# Mutating a minibinder against a bacterial glutathione peroxidase

The surface that the binder covers on this bacterial glutathione peroxidase is built mostly from loops, which present aromatic side chains, exposed backbone and positive charges. All structures here are generated by modelling, and their effects on binding are predicted rather than measured.

Target sequence: MTTLHDFTATTLDGREQPLSAYAGKVVLVVNTASQCGFTPQYEGLEQLWRDFKQEGFVVLGFPCDQFGHQEPGTEEEIADFCSRNYGVTFPMFEKVDVNGPGAHPLWAWLRGERSGVMGDAIKWNFTKFLVGRDGRVIRRFAPRTAPAQLAGSIESALAHDEAPGHVG

Starting binder, 75 residues: DDEEFFLSLSREELLRLLEAMGRRKGYPPETIEYMRNAVDKALDEGDYETVLDIRSSPHEAVGSDYEEIVDRVLR

The predicted pose of the binder on its target:
Amino acid sequence: MTTLHDFTATTLDGREQPLSAYAGKVVLVVNTASQCGFTPQYEGLEQLWRDFKQEGFVVLGFPCDQFGHQEPGTEEEIADFCSRNYGVTFPMFEKVDVNGPGAHPLWAWLRGERSGVMGDAIKWNFTKFLVGRDGRVIRRFAPRTAPAQLAGSIESALAHDEAPGHVG
Amino acid sequence: DDEEFFLSLSREELLRLLEAMGRRKGYPPETIEYMRNAVDKALDEGDYETVLDIRSSPHEAVGSDYEEIVDRVLR
Repeated sequence: MTTLHDFTATTLDGREQPLSAYAGKVVLVVNTASQCGFTPQYEGLEQLWRDFKQEGFVVLGFPCDQFGHQEPGTEEEIADFCSRNYGVTFPMFEKVDVNGPGAHPLWAWLRGERSGVMGDAIKWNFTKFLVGRDGRVIRRFAPRTAPAQLAGSIESALAHDEAPGHVG
Repeated sequence: DDEEFFLSLSREELLRLLEAMGRRKGYPPETIEYMRNAVDKALDEGDYETVLDIRSSPHEAVGSDYEEIVDRVLR
């Protein structure tokens, strides 16, 4: 059975990152853009990261230029933007496609695991997927759902499967 | 409900309002055209959640200017 942990993604600074590094954590995967009306959601995403990281939560941000060409910059420019404007400290990755034949394998898998209302395609910037500690997709959230609205779902995911690392 | 108001508009009114919000925020013409085409497609498919997602982005961006834009564009 395929899980999040079977994938690898490239970090913003060009390093290959196996997602098995996030095994045992609740993971929020988000496609992002720097020039979108939803770009201020970076603030809420950072707040979720800071609020829950000690309980085994992480946010993974994937810049994507497929929706209105709202992420045209280089990875260096994206890194500068996220740091300077929103103080982002959660992991960010290289720009990817999320739809079409060139879609990153992770994003093709995410869409197949949880469809939207009218099909599996990603429809806009700031679509969110909540993934459990076992790497299985719990839920997909629409672009306009503010990060603060996800807190209850994150708490539930964290509570369902306590991180037992100190025992076994 | 503002989402109900937006969905009550004719397709032409929807697209005009969307364009006006994009222009107020300073979106490039290609971004505005993408948004128009994506909303057109979503409307053809009956995908009103996607219509609202695409509209909400510029709507949030224009903030308190929204009511003035509506008045100018629609009446």

The binder's third helix lies along target Q66 to Q70 and W124, while its fourth runs past target K123, R144 and F38. Each step tests a mutation against the baseline, the best design so far, which is initially the starting binder.

## 1. E60M

Binder E60, in helix 4, rests against target F38. With E60M installed, the binder is predicted to be far inferior, and the baseline stands. No reliable bound arrangement emerges. Methionine might suit an aromatic neighbour, but this probably exposed position may need a polar tip.

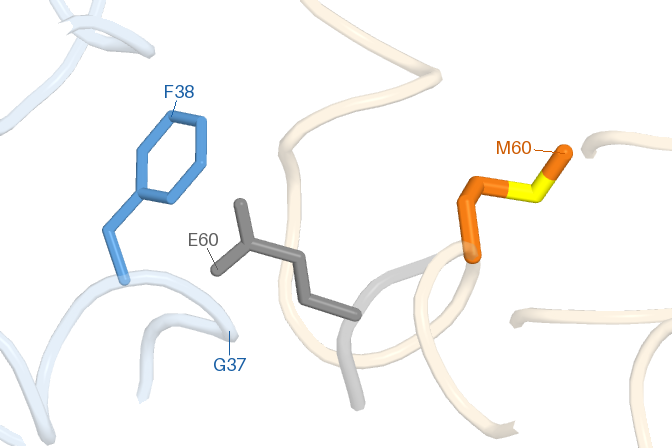
E60M overlaid on the baseline pose near target G37 and F38, with the old side chain gray, the new one orange and target residues blue. In every panel, a dashed line is a polar contact in that particular model; some don't hold up in repeat predictions, and the text doesn't count them.

## 2. D53E

Binder D53, in helix 4, contacts target P143 and R144, forming both a salt bridge and a hydrogen bond to the arginine's backbone. In the model, D53E renders the binder much less sticky and is dropped. Its placement becomes uncertain. Since the charge is preserved, the extra methylene probably pushes the carboxylate out of register.

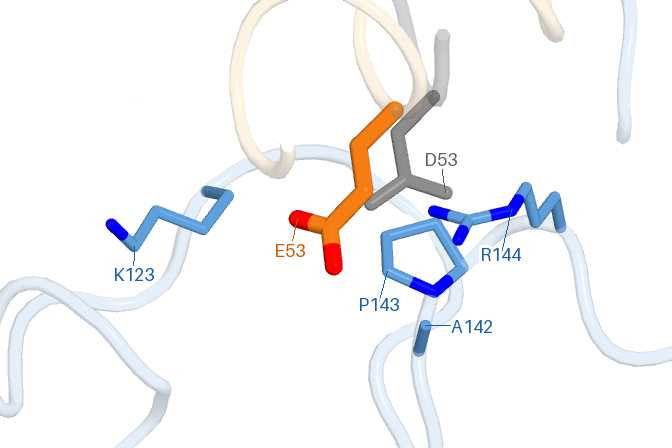
D53E beside target K123, A142, P143 and R144.

## 3. A61S

Binder A61, in helix 4, only grazes target G37. What A61S is expected to produce is much weaker binding, so alanine stays. The complex cannot be modelled with confidence. Serine favors helices less than alanine does, which may contribute, but so faint a contact does not explain the loss.

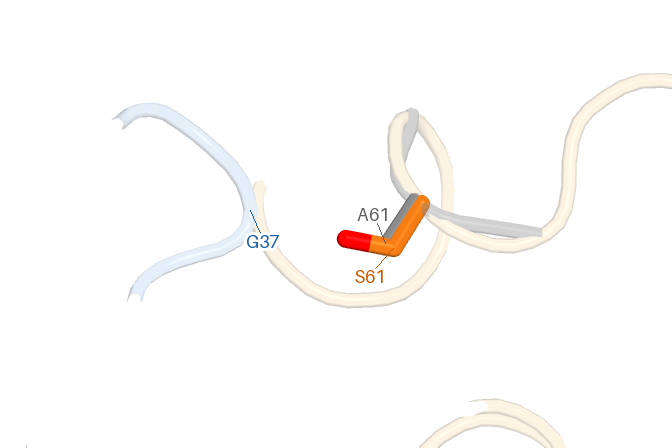
A61S overlaid on the baseline pose near target G37.

## 4. Y27H

Binder Y27 reaches from a loop to hydrogen-bond with the backbone of target G37. With Y27H installed, the binder is predicted to fare far worse, and tyrosine is retained. The variant finds no dependable position, perhaps because histidine is too short to replace the phenolic hydroxyl.

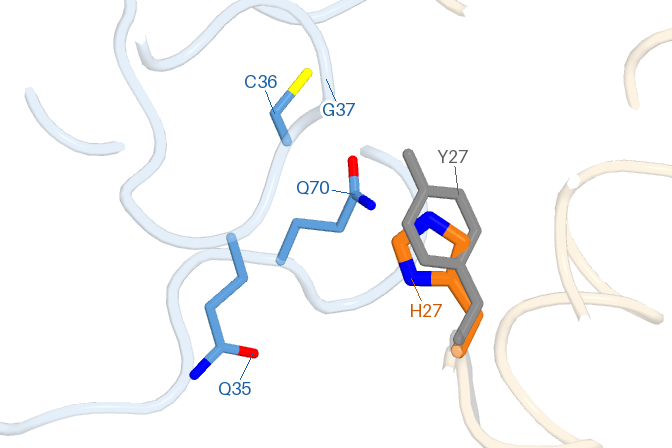
Y27H overlaid on the baseline pose near target Q35, C36, G37 and Q70.

## 5. E45M

Binder E45, in helix 3, brushes target M118. By prediction, E45M renders the binder less sticky, leaving the baseline unchanged. No trustworthy complex shows the methionines pairing. Losing an acid may be unfavorable against a patch bearing lysine and arginine, although the contacts do not establish this.

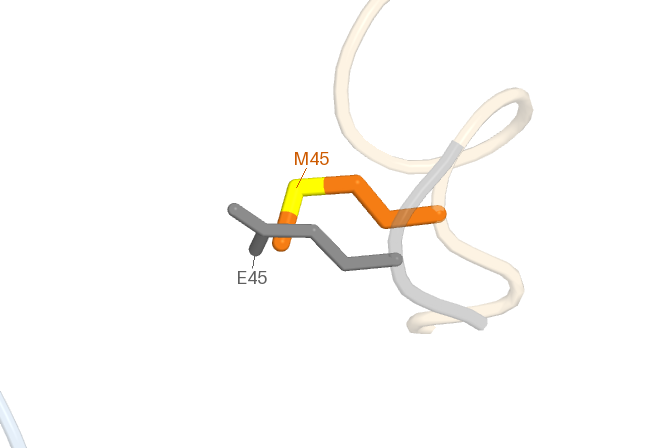
E45M, with no target residue near enough to draw.

## 6. G46E

Binder G46, in the loop between helices 3 and 4, has no lasting contact with the target. What G46E produces is tighter predicted binding, and it joins the baseline. The glutamate makes no persistent contact either. It may restrain the loop or complement the target's nearby positive charge from a distance.

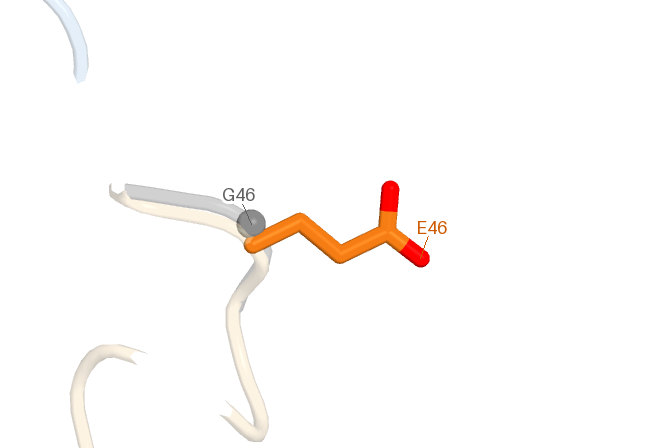
G46E, with no target residue within drawing range.

## 7. S57D

Binder S57, in helix 4, hydrogen-bonds to the backbone of target G37 and touches F38. With S57D installed on the G46E baseline, the binder is expected to be far inferior, so serine remains. The model offers no convincing placement. Bringing a carboxylate into an interface costs it water, and in this background that cost may go unpaid.

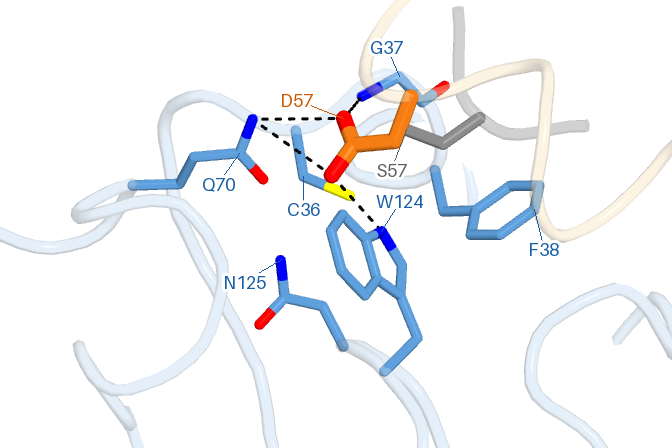
S57D among target C36, G37, F38, Q70, W124 and N125.

## 8. A38L

Binder A38, in helix 3, makes no sustained target contact. In the calculation, A38L renders the binder much less sticky and is discarded. The bound geometry is unresolved. Leucine may crowd the binder's own helices or the neighbouring target K123 and W124.

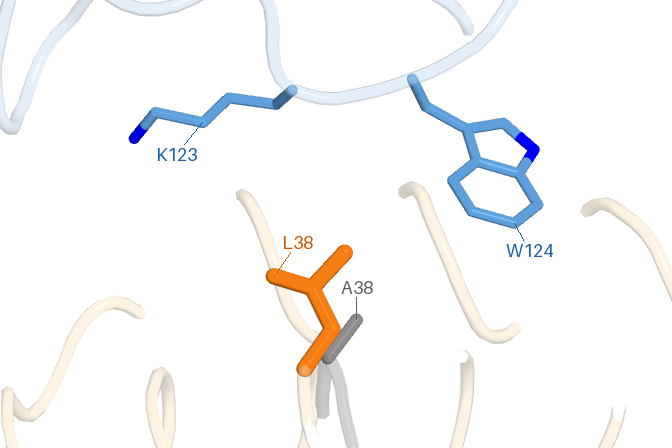
Binder A38L near target K123 and W124.

## 9. Y48W

Binder Y48, early in helix 4, does not consistently touch the target. What Y48W yields is far weaker predicted binding, and it is not kept. No credible complex forms. Target contacts offer no explanation, though the larger ring could disturb the binder's fold.

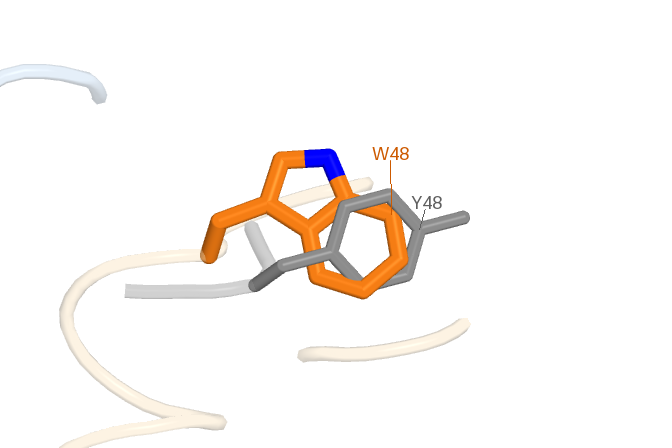
Y48W overlaid on the baseline pose, with no target residue close enough to show.

## 10. I54F

Binder I54, in helix 4, lies against target W124. With I54F installed, the binder is modelled as far inferior, and isoleucine stays. Its position on the target is no longer well defined. Binder Y34 and M35 already flank this tryptophan, so there is probably no room for another ring.

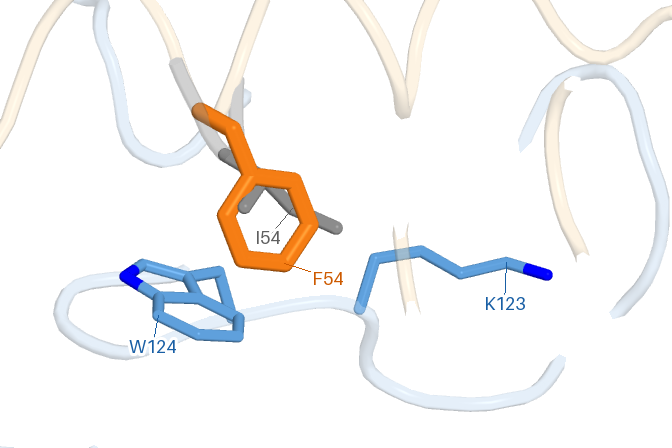
I54F overlaid on the baseline pose beside target K123 and W124.

## 11. E60L

This step returns to binder E60 and its contact with target F38. In the prediction, E60L renders the binder much less sticky and is set aside. As with methionine, no reliable arrangement is found. The two results suggest that glutamate's charge or polarity matters more here than added hydrophobic surface.

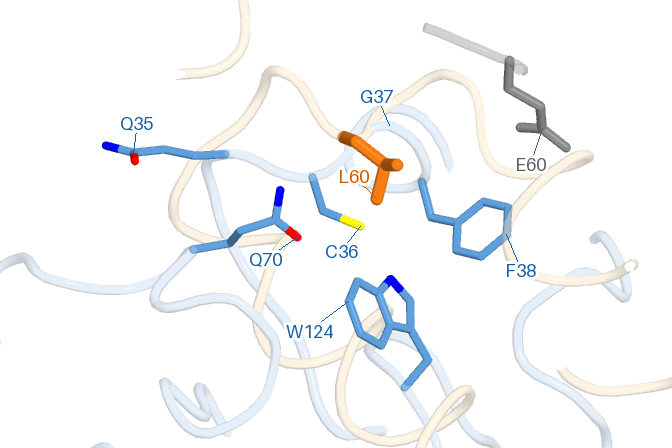
E60L overlaid on the baseline pose near target Q35, C36, G37, F38, Q70 and W124.

## 12. R55M

Binder R55, in helix 4, has no stable contact with the target. What R55M produces is much tighter computed binding, and the baseline now carries both G46E and R55M. Methionine also stays out of steady contact, so the effect appears indirect. Removing a positive charge may ease the approach to target K123 and R144, or methionine may settle the helix against the binder's core.

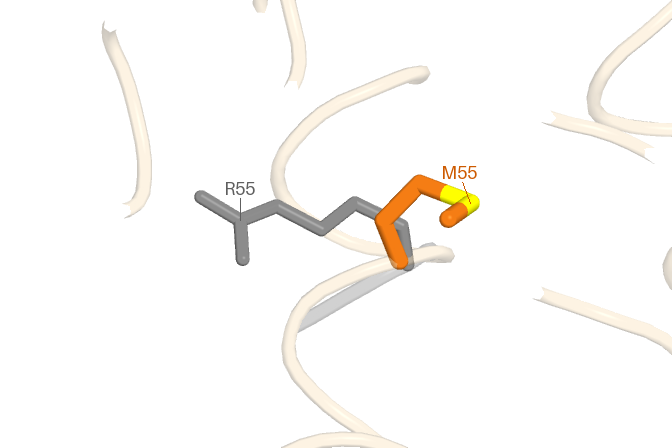
R55M, with no target residue near enough to appear.

## 13. S57D

Binder S57, still adjoining the target's G37 backbone and F38, is again changed to aspartate, now with M55 present. With S57D installed, the binder is predicted to be superior, and the mutation is carried forward.

D57 keeps the hydrogen bond to G37, adds others to target Q70 and W124, and contacts C36 and W124 in place of F38. Binder Y27 regains the bond to G37 that it made in the starting design, while binder S56 loses contact with target R144. The new hydrogen bonds plausibly repay the carboxylate's loss of water. Only R55M separates this variant from that of step 7, so the benefit depends on that background, perhaps through a better-seated helix.

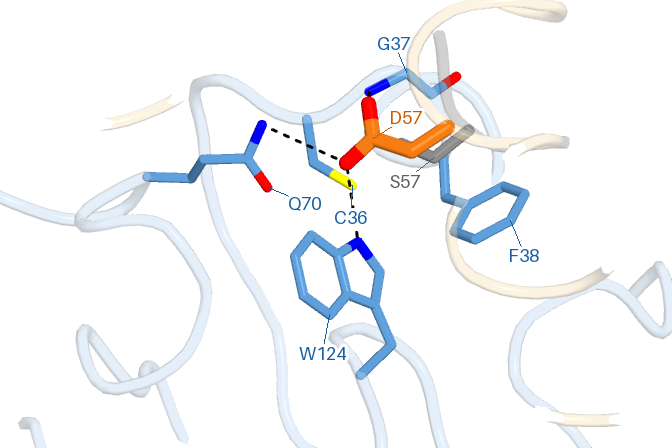
S57D among target C36, G37, F38, Q70 and W124.

## 14. D57Q

Binder D57 links the target's G37 backbone with Q70 and W124. In the model, D57Q renders the binder less sticky, so aspartate is retained. Glutamine touches target C36, G37, F38 and W124 and still bonds to G37, but loses the hydrogen bonds to Q70 and W124. Binder S56 recovers its contact with R144, while binder E60 loses one with G37. The longer, neutral side chain apparently fits these hydrogen-bond donors less well.

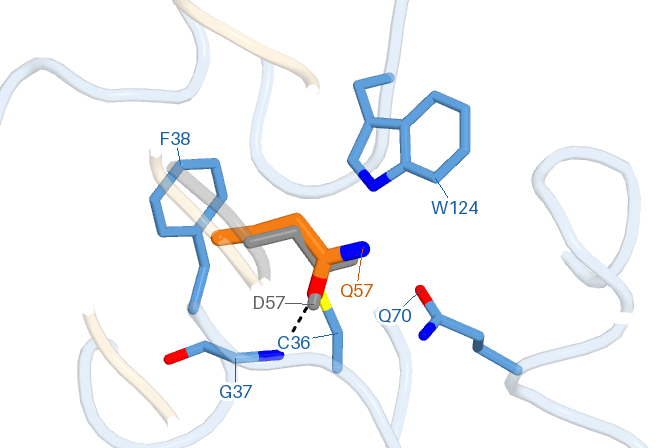
D57Q surrounded by target C36, G37, F38, Q70 and W124.

## 15. E49D

Binder E49, in helix 4, forms a salt bridge with target R144 and hydrogen-bonds to it through the binder backbone. What E49D produces is essentially unaltered predicted binding, and the baseline is kept. Both interactions survive, suggesting that side-chain length matters less here than at position 53.

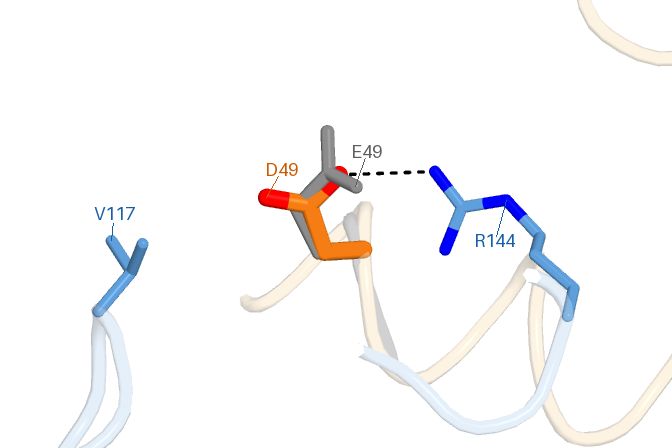
E49D near target V117 and R144.

## 16. I54V

Binder I54 still leans on target W124. With I54V installed, the binder is expected to be roughly equivalent, and the mutation is not adopted. Valine preserves the contact. The site seems to accept a smaller aliphatic residue more readily than a bulky ring, although phenylalanine was tested on an earlier baseline.

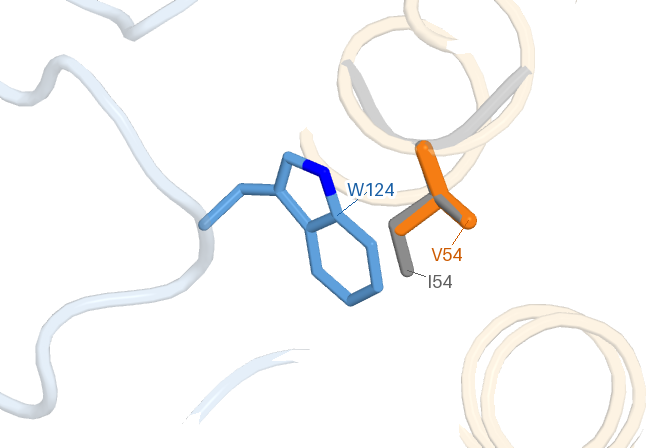
I54V beside target W124.

## 17. E49Q

Binder E49 engages target R144 through both its charge and its backbone. By prediction, E49Q renders the binder scarcely more or less sticky, so glutamate stays. The backbone bond persists, and a side-chain hydrogen bond replaces the salt bridge. The charge appears dispensable, perhaps because binder E3 and D53 also pair with R144.

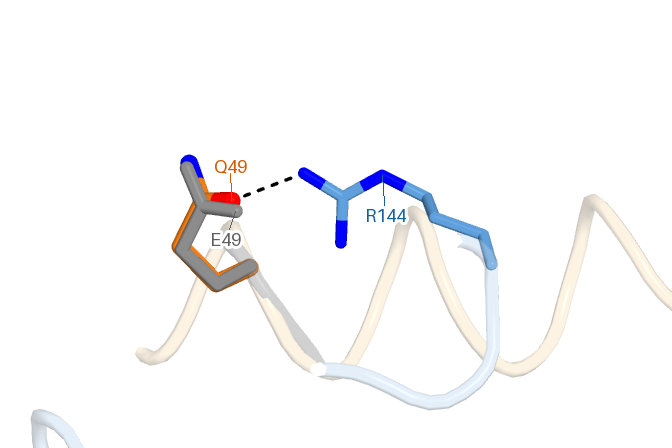
E49Q next to target R144.

## What this target wants from a binder

The best design is that of step 13, combining G46E, R55M and S57D. Its interface is modelled with confidence, and its predicted binding is far better than that of the starting binder.

Final sequence: DDEEFFLSLSREELLRLLEAMGRRKGYPPETIEYMRNAVDKALDEEDYETVLDIMSDPHEAVGSDYEEIVDRVLR

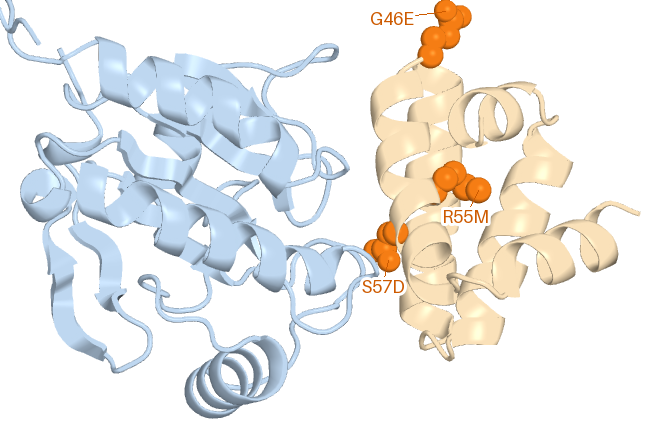
The final complex, with the target pale blue, the binder pale orange and side chains that differ from the start as orange spheres.

The predictions favor short acids at two binder positions: D53 against target R144, and D57, given M55, among target G37, Q70 and W124. They also favor tyrosine at 27 to reach the G37 backbone, a compact aliphatic residue at 54 against W124, and glutamate at 60 beside F38. Position 49 accepts glutamate, aspartate or glutamine.

Other binder contacts persist but are untested: T31 and Y34 along target Q66 to Q70, Y34 and M35 at W124, D47 and T50 at K123, E3 and L52 at R144, and S56 at F38. Away from direct contact, the models prefer E46 and M55, both of which make the binder more negative.

The predictions discourage longer side chains at binder positions 53 and 57, added bulk at 38, 48 and 54, hydrophobic replacements at 45 and 60, histidine at 27 and serine at 61. Most of these were tested only before R55M, and position 57 shows that a predicted outcome can reverse when a nearby residue changes.